Reshaping a nanobody against UPF0102 protein GX616_18640

The surface this nanobody covers is made of neighbouring strands, one side of a helix and the loops around them, with hydrophobic side chains lying among lysines and arginines. It belongs to the target, UPF0102 protein GX616_18640 from Planctomycetota. All structures and binding outcomes here are computed, and none has been measured.

Target sequence: MDDRARLGRAGEKESERFLRRQGHKIVCRNYRCPAGEIDLVSLDGKTIVFTEVKTRSDSERANPEDAVNPTKRRRLVASAKCFIQKTRSQGRAYRFDILALTVNAEGGLDVEHFKSAFSCRY

Starting nanobody: QVQLVESGGGLVQAGGSLRLSCAASGFTFPIFKAAWYRQAPGKEREWVAAIIIVDGALKYADSVKGRFTISRDNAKNTVYLQMNSLKPEDTAVYYCYVLSDGDYWGQGTQVTVSA

Co-folded model of the target and the binder:
């Protein structure tokens, strides 16, 4: 059985629900551009939030930056720039978050939210 | 000053058509999403249709799929809802909604569909 495929669809749905409970307004899912893709784009007040959704391994380190390699970070930053340009949002604050999903003993999803999980050099 | 102005509502016989318009003005922040909601007397406000501005994706409630079409005129900063094959169950006040730096709502326009 394929836990990653089940987690993928369930993870998207639960991630949106979780962010809405945190007061976010969902802008879009799976934003794609030539530079890459972004799992979730939302608004937290006036801040645009670009969120990566990750399955959390049993012994993955507590620091979310270790779960997102440098190549992935560059693609996320480039994709965020595409979004900002396309929406003409250059003057608006933004950040990068990680949602770490873990399948619990009951078969549901536990969510841990890492706000501003890594910095953007640009 | 931010304004959303709906128009195009009215009385129509079942099977008829109406086109609602929502003119948006005064926004200093980007518009990310536009939508139509409706509220019948004694019922909760319900979502009808949405357009995601960044990629143009169109979404519809199951009750209106195939009958209603949401569209946008970027030059006029106006969102439309074309409503075809109207039913008495579509009778409601229709509200324009825009997501920008917050939630923005229009005043509503009445749609009444007679049997």
């Amino acid at each position: 059985m394929d836990d990653r495929a089940r987690l993928g669809r369930a993870g998207e749905k639960e991630s949106e629900r979780f962010l809405r409970r945190q007061g976010h307004k969902i802008v879009c899912r799976n934003y794609r551009c030539p530079a890459g893709e972004i799992d979730l784009v939302s608004l937290d007040g006036k801040t645009i939030v670009f969120t990566e959704v990750k399955t959390r391994s049993d012994s993955e380190r507590a620091n979310p930056e270790d779960a997102v390699n440098p190549t992935k970070r560059r693609r996320l930053v480039a994709s965020a720039k595409c979004f900002i340009q396309k929406t003409r949002s250059q003057g608006r604050a933004y950040r990068f978050d990680i949602l770490a999903l873990t399948v619990n003993a009951e078969g549901g999803l536990d969510v841990e939210h890492f706000k501003s999980a890594f910095s953007c050099r640009y | 000053q931010v304004q959303l102005v709906e128009s195009g509502g009215g009385l129509v016989q079942a099977g008829g058509s109406l086109r609602l318009s929502c003119a948006a003005s005064g926004f200093t922040f980007p518009i990310f999403k536009a939508a139509w909601y409706r509220q019948a007397p004694g019922k909760e406000r319900e979502w009808v249709a949405a357009i995601i501005i960044v990629d143009g994706a169109l979404k519809y409630a199951d009750s209106v799929k195939g009958r209603f079409t949401i569209s946008r005129d970027n030059a006029k900063n106006t969102v439309y809802l074309q409503m075809n094959s109207l039913k008495p169950e579509d009778t409601a006040v229709y509200y324009c909604y825009v997501l920008s730096d917050g939630d923005y709502w229009g005043q509503g326009t009445q749609v009444t569909v007679s049997a």

Residues are numbered sequentially along each chain, not by an antibody scheme. The changes fall in the binder's three antigen-binding loops, CDR1, CDR2 and CDR3. Each step is compared with the working design, the best one up to that point.

The first step is p.Phe32Gln in CDR1, where the phenylalanine rests against target Val27, Leu43, Ile48, Phe83, Thr87 and Arg92. In this binder, the change is predicted to reduce binding, and it is dropped. The variant cannot be placed on the target with confidence. A polar amide is probably a poor substitute for an aromatic ring in such a hydrophobic patch.

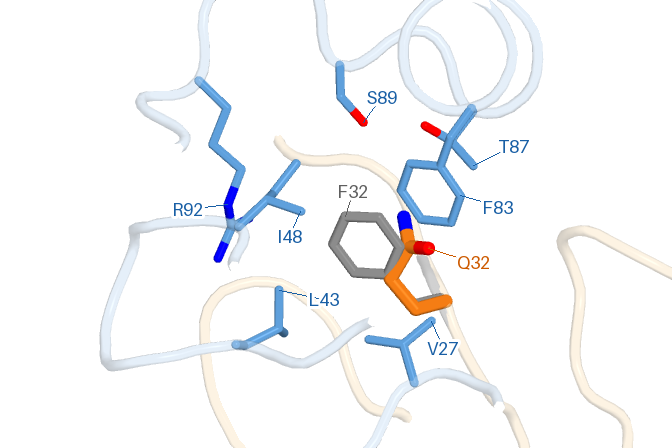
The p.Phe32Gln variant laid onto the earlier design's pose near target Val27, Leu43, Ile48 and Phe83, with the old side chain gray, the new one orange and target residues blue. Each close-up shows one of several predicted models, with close polar atoms joined by dashes; the text goes by what most predictions agree on, which may be fewer bonds.

Next, p.Asp55Gln replaces a CDR2 aspartate that has no consistent contact with the target. The prediction is a large improvement, and the variant becomes the working design. Gln55 lies against target Cys28 and forms a hydrogen bond to the backbone of target Arg29, while binder Ile52 and Val54 also meet Cys28. The longer, neutral side chain seems able to reach a backbone partner that aspartate misses.

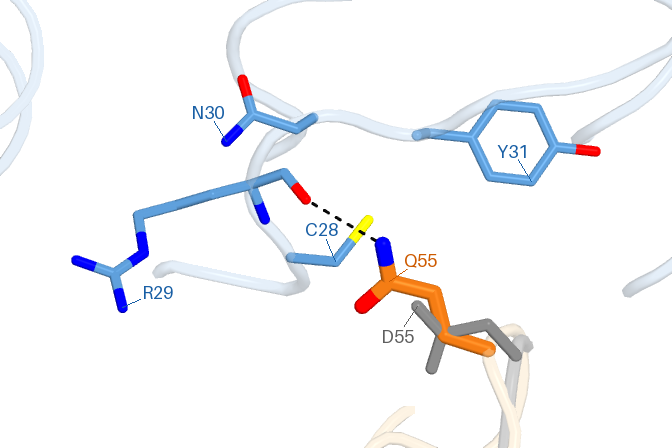
The p.Asp55Gln change beside target Cys28, Arg29, Asn30 and Tyr31.

In CDR3, p.Gly102Asp adds a side chain where glycine makes no lasting contact. Carrying it, the binder is expected to attach about as firmly as before, so Gly102 stays. Asp102 does form a salt bridge with target Lys25. That lysine already pairs with binder Asp103 in the starting design, and a second charge pair may add little once the cost of shedding water is paid.

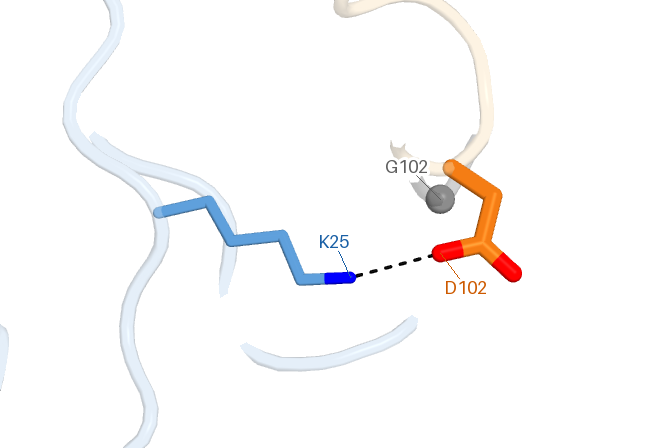
The p.Gly102Asp change beside target Lys25.

The change p.Phe29Ile alters a CDR1 ring that leans on target Arg92. It lowers predicted binding and is set aside. Ile29 finds no stable contact. A flat aromatic face can lie along an arginine side chain, which a shorter, branched group presumably does less well.

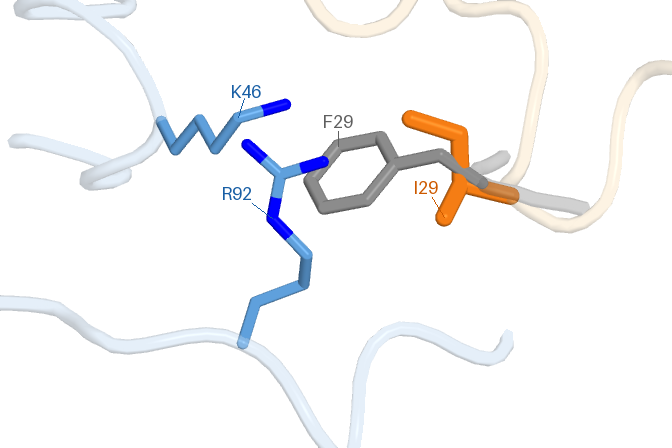
The p.Phe29Ile change near target Lys46 and Arg92.

The following step is p.Phe29Ile + p.Leu99Glu + p.Asp101Glu. Binder Phe29 touches target Arg92, while in CDR3 Leu99 touches target Lys25, Val27 and Leu43, and Asp101 touches target Lys46. The computed result is a large regression from the working design, and none of the three is kept. No reliable pose emerges. Putting a charge against valine and leucine is plausibly costly, but the isoleucine is already unfavorable alone and the blame cannot be divided.

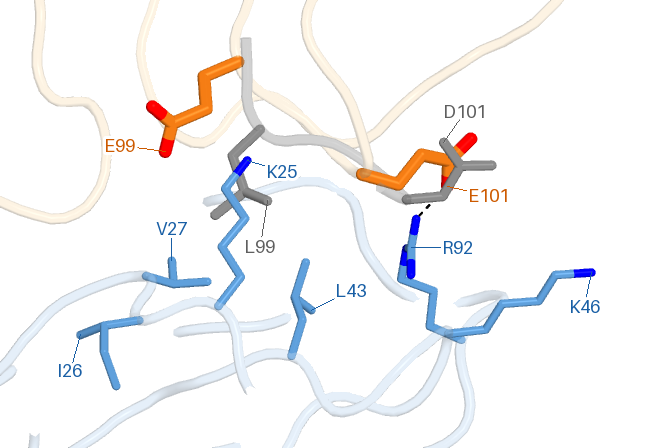
The p.Leu99Glu and p.Asp101Glu changes near target Lys25, Val27, Leu43 and Lys46.

With p.Ser100Gly, CDR3 loses a side chain that only grazes target Leu43. The binder is predicted to hold with roughly equal firmness, and the working design stands. Gly100 brushes target Leu43 and Arg92, and elsewhere one contact appears while a few fade. The serine side chain apparently contributes little.

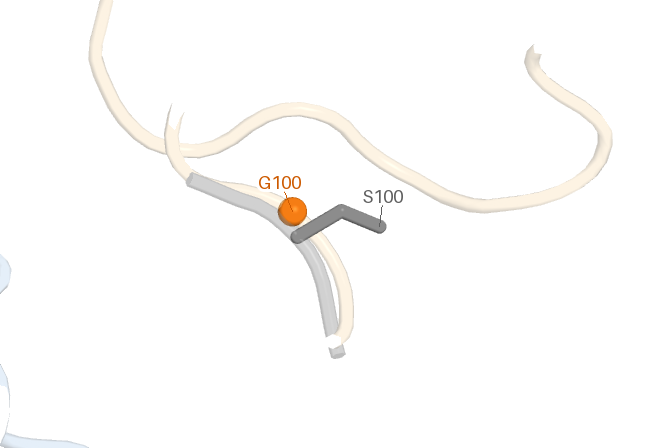
The p.Ser100Gly change, with no target residue close enough to be drawn.

Next door, p.Leu99Thr replaces the leucine that lies across target Lys25, Val27 and Leu43. Predicted binding falls sharply, and the leucine is retained. The model offers no dependable pose. Threonine is shorter and more polar, so it probably cannot cover the same hydrophobic surface, an explanation that also fits the earlier variant with glutamate here.

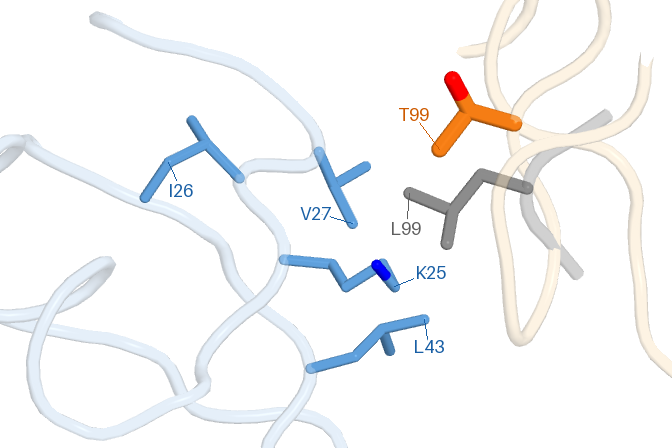
The p.Leu99Thr change near target Lys25, Ile26, Val27 and Leu43.

The change p.Asp101Ser removes a charge from the CDR3 residue resting on target Lys46. The prediction improves on the working design, and Ser101 is carried forward. The serine still touches Lys46, which binder Phe29 now reaches too. Binder Lys33 gains target Val27, while Ile52 and Val54 lose target Cys28. The aspartate had no salt bridge to give up, and a smaller neutral residue may let the ring settle in, though these mixed shifts do not fully explain the gain.

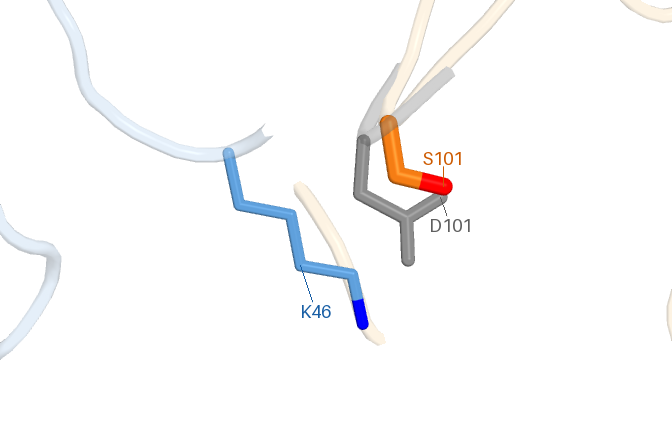
The p.Asp101Ser change beside target Lys46.

In CDR2, p.Val54Trp enlarges a residue that meets target Tyr31, Phe83, Lys86 and Thr87. With it, the binder is expected to attach less firmly, and it is not adopted. Trp54 keeps Tyr31 and Phe83 but exchanges the other two for target Val27 and Cys28. Binder Phe32 loses target Ile48, and binder Lys33 loses its hydrogen bond to the backbone of target Ile26. The bulky ring likely displaces the neighbouring loop, at a cost that a few new contacts do not repay.

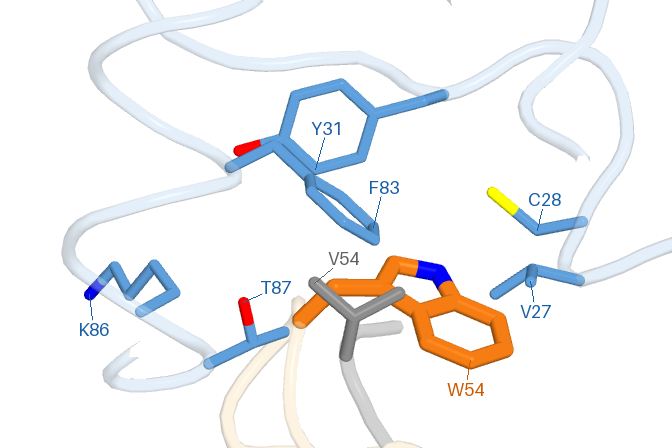
The p.Val54Trp change among target Val27, Cys28, Tyr31, Phe83, Lys86 and Thr87.

Three CDR2 changes come together in p.Val54Pro + p.Gln55Asp + p.Leu58Ile. Val54 has the contacts just described, and Leu58 has no regular partner. Gln55 touches target Cys28 and by now bonds to the backbones of target Arg29 and Asn30. The combination is predicted to weaken binding and is discarded. Pro54 meets target Val27, Tyr31, Phe83 and Thr87, Ile58 stays unengaged, and Asp55 merely skims Cys28. The lost hydrogen bonds are the likeliest cause, given the earlier single change at position 55, although this step does not isolate them.

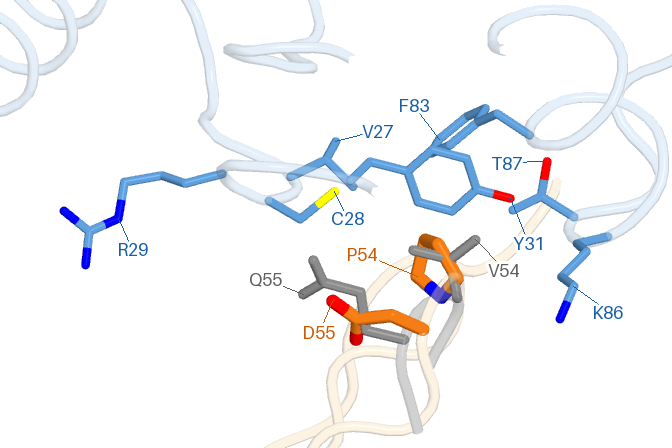
The p.Val54Pro and p.Gln55Asp changes near target Cys28, Arg29, Tyr31 and Phe83.

Back in CDR1, p.Phe29Leu replaces the ring that now touches both target Lys46 and Arg92. The model shows a large regression, so Phe29 remains. Leu29 holds neither partner. Binder Thr28 also loses a backbone hydrogen bond to Arg92, and binder Ser101 parts from Lys46. Together with the isoleucine result, this suggests that hydrophobicity is not enough here and that the ring's reach and flatness matter.

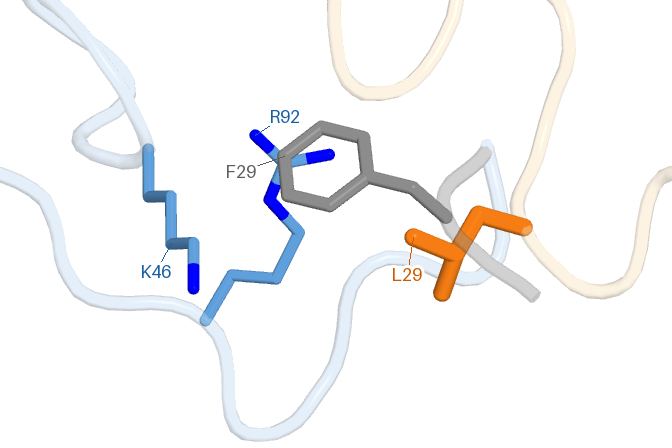
The p.Phe29Leu change near target Lys46 and Arg92.

The step p.Val54Pro + p.Gly56Ser + p.Gly102Asp alters the valine beside target Tyr31, Phe83, Lys86 and Thr87, along with two glycines that lack steady contacts. Carrying all three, the binder is predicted to attach more firmly, and this becomes the working design. Pro54 trades Lys86 for target Val27, Ser56 forms a hydrogen bond to Lys86, and Asp102 bridges to target Lys25. Gln55 gives up its bond to target Asn30. Proline and serine may share the work, one covering hydrophobic surface and the other meeting the lysine. Neither is tested alone, however, and Asp102 alone made little difference earlier, so the credit belongs to the set.

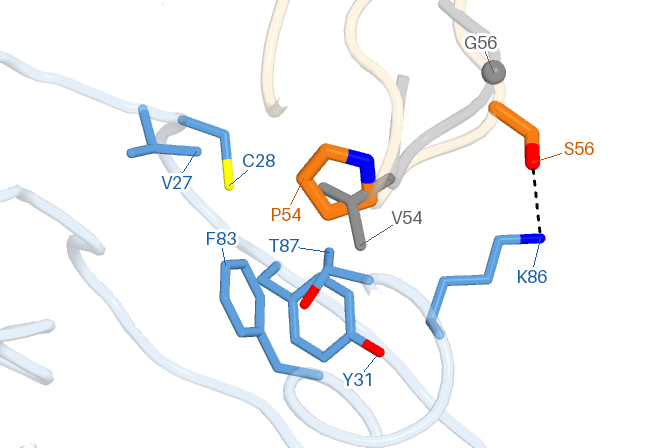
The p.Val54Pro and p.Gly56Ser changes near target Val27, Tyr31, Phe83, Lys86 and Thr87.

The change p.Phe32Leu shrinks the CDR1 residue seated on target Val27, Leu43, Ile48, Phe83 and Thr87. It reduces computed binding and is left behind. Leu32 no longer reaches Ile48 or Phe83, and binder Pro30 shifts from target Ser89 and Arg92 toward Arg88. Leucine has suitable chemistry but seems too small to fill the site.

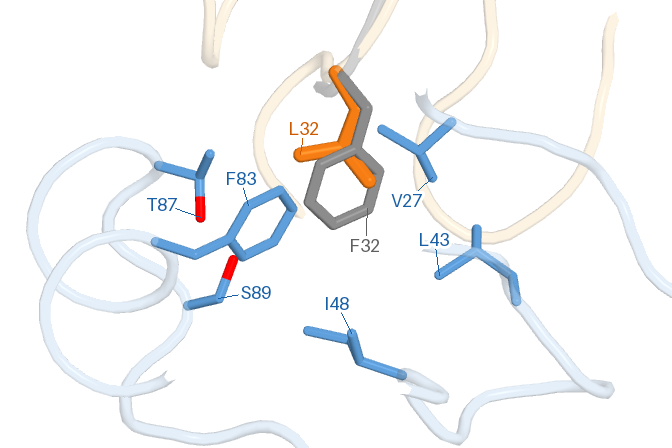
The p.Phe32Leu change among target Val27, Leu43, Ile48, Phe83 and Thr87.

In p.Phe32Trp + p.Ile52Leu + p.Leu99Met, each loop changes. Phe32 occupies the same patch, Ile52 lightly touches target Val27 and Cys28, and Leu99 covers target Lys25, Val27 and Leu43. The prediction falls far below the working design, which is retained. Trp32 keeps the old contacts and adds target Ser89, but Leu52 disengages and Met99 loses Leu43. Binder Lys33 loses its bond to target Ile26, and both it and Pro54 leave Val27. Crowding by the larger ring is one possible reason, but no single change can be blamed.

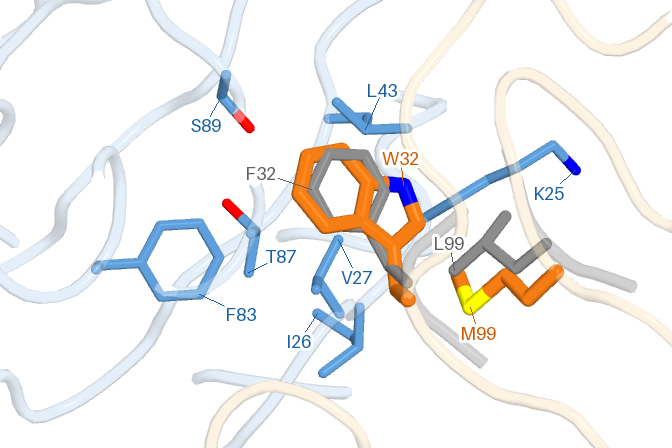
The p.Phe32Trp and p.Leu99Met changes near target Lys25, Val27, Leu43, Phe83 and Ser89.

The change p.Pro30Gly removes a CDR1 proline that sits against target Ser89 and Arg92. The binder is expected to attach far less firmly, and the proline stays. Gly30 makes only glancing contact with target Thr87 and Arg88. Binder Thr28 loses its bond to Arg92, and Phe29 and Ser101 both leave target Lys46. Proline restricts the backbone whereas glycine frees it, so the loop has probably lost shape as well as a contact surface.

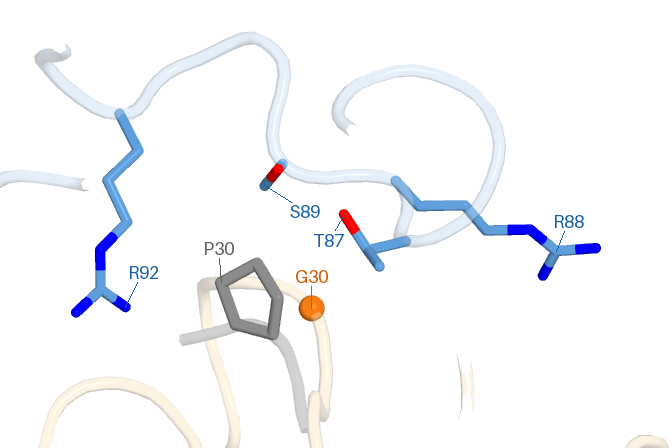
The p.Pro30Gly change near target Thr87, Arg88, Ser89 and Arg92.

The step p.Phe29Pro + p.Pro30Ile + p.Asp102Leu replaces the ring on target Lys46 and Arg92, the proline on target Ser89 and Arg92, and the aspartate paired with target Lys25. Predicted binding drops steeply, and all three changes are rejected. Pro29 and Leu102 have no persistent contacts, Ile30 keeps only Ser89, and the bond from binder Thr28 to Arg92 disappears. The result agrees with the single changes at positions 29 and 30, without showing how much each contributes.

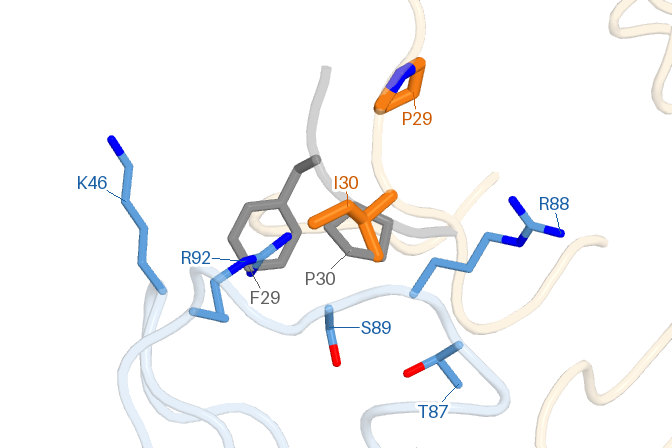
The p.Phe29Pro and p.Pro30Ile changes near target Lys46, Ser89 and Arg92.

The best design overall carries p.Val54Pro + p.Asp55Gln + p.Gly56Ser + p.Asp101Ser + p.Gly102Asp. Its interface is modelled with confidence, and its predicted binding is far better than that of the starting nanobody.

Final nanobody: QVQLVESGGGLVQAGGSLRLSCAASGFTFPIFKAAWYRQAPGKEREWVAAIIIPQSALKYADSVKGRFTISRDNAKNTVYLQMNSLKPEDTAVYYCYVLSSDDYWGQGTQVTVSA

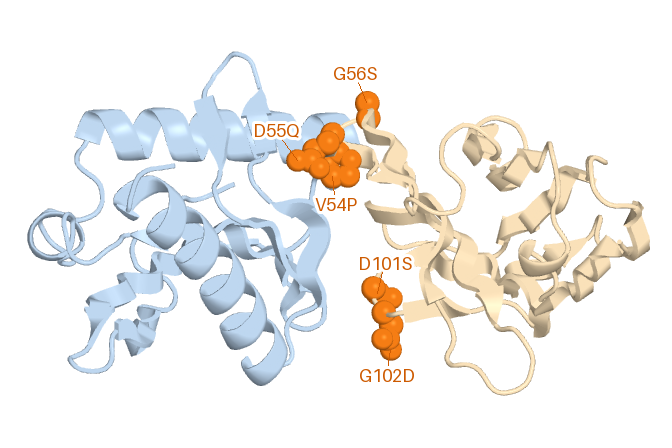
The whole final complex, with the target pale blue, the binder pale orange and the side chains that differ from the start as orange spheres.

Against this target, the predictions favor a closely fitted hydrophobic center: phenylalanine at binder position 32 on target Val27, Leu43, Ile48 and Phe83, and leucine at 99 on target Lys25, Val27 and Leu43. Beside it, they favor an aromatic ring at 29 against target Lys46 and Arg92, and a rigid proline at 30. CDR2 does best with a compact residue at 54 and a glutamine at 55 that reaches the target backbone. Pro54, Ser56 and Asp102 are supported as a group. In CDR3, serine is preferred to aspartate at 101, and an extra salt bridge to target Lys25 brings no clear gain by itself. The changes the predictions argue against are smaller or polar residues at 32 and 99, aliphatic substitutes at 29, glycine at 30 and a bulky ring at 54.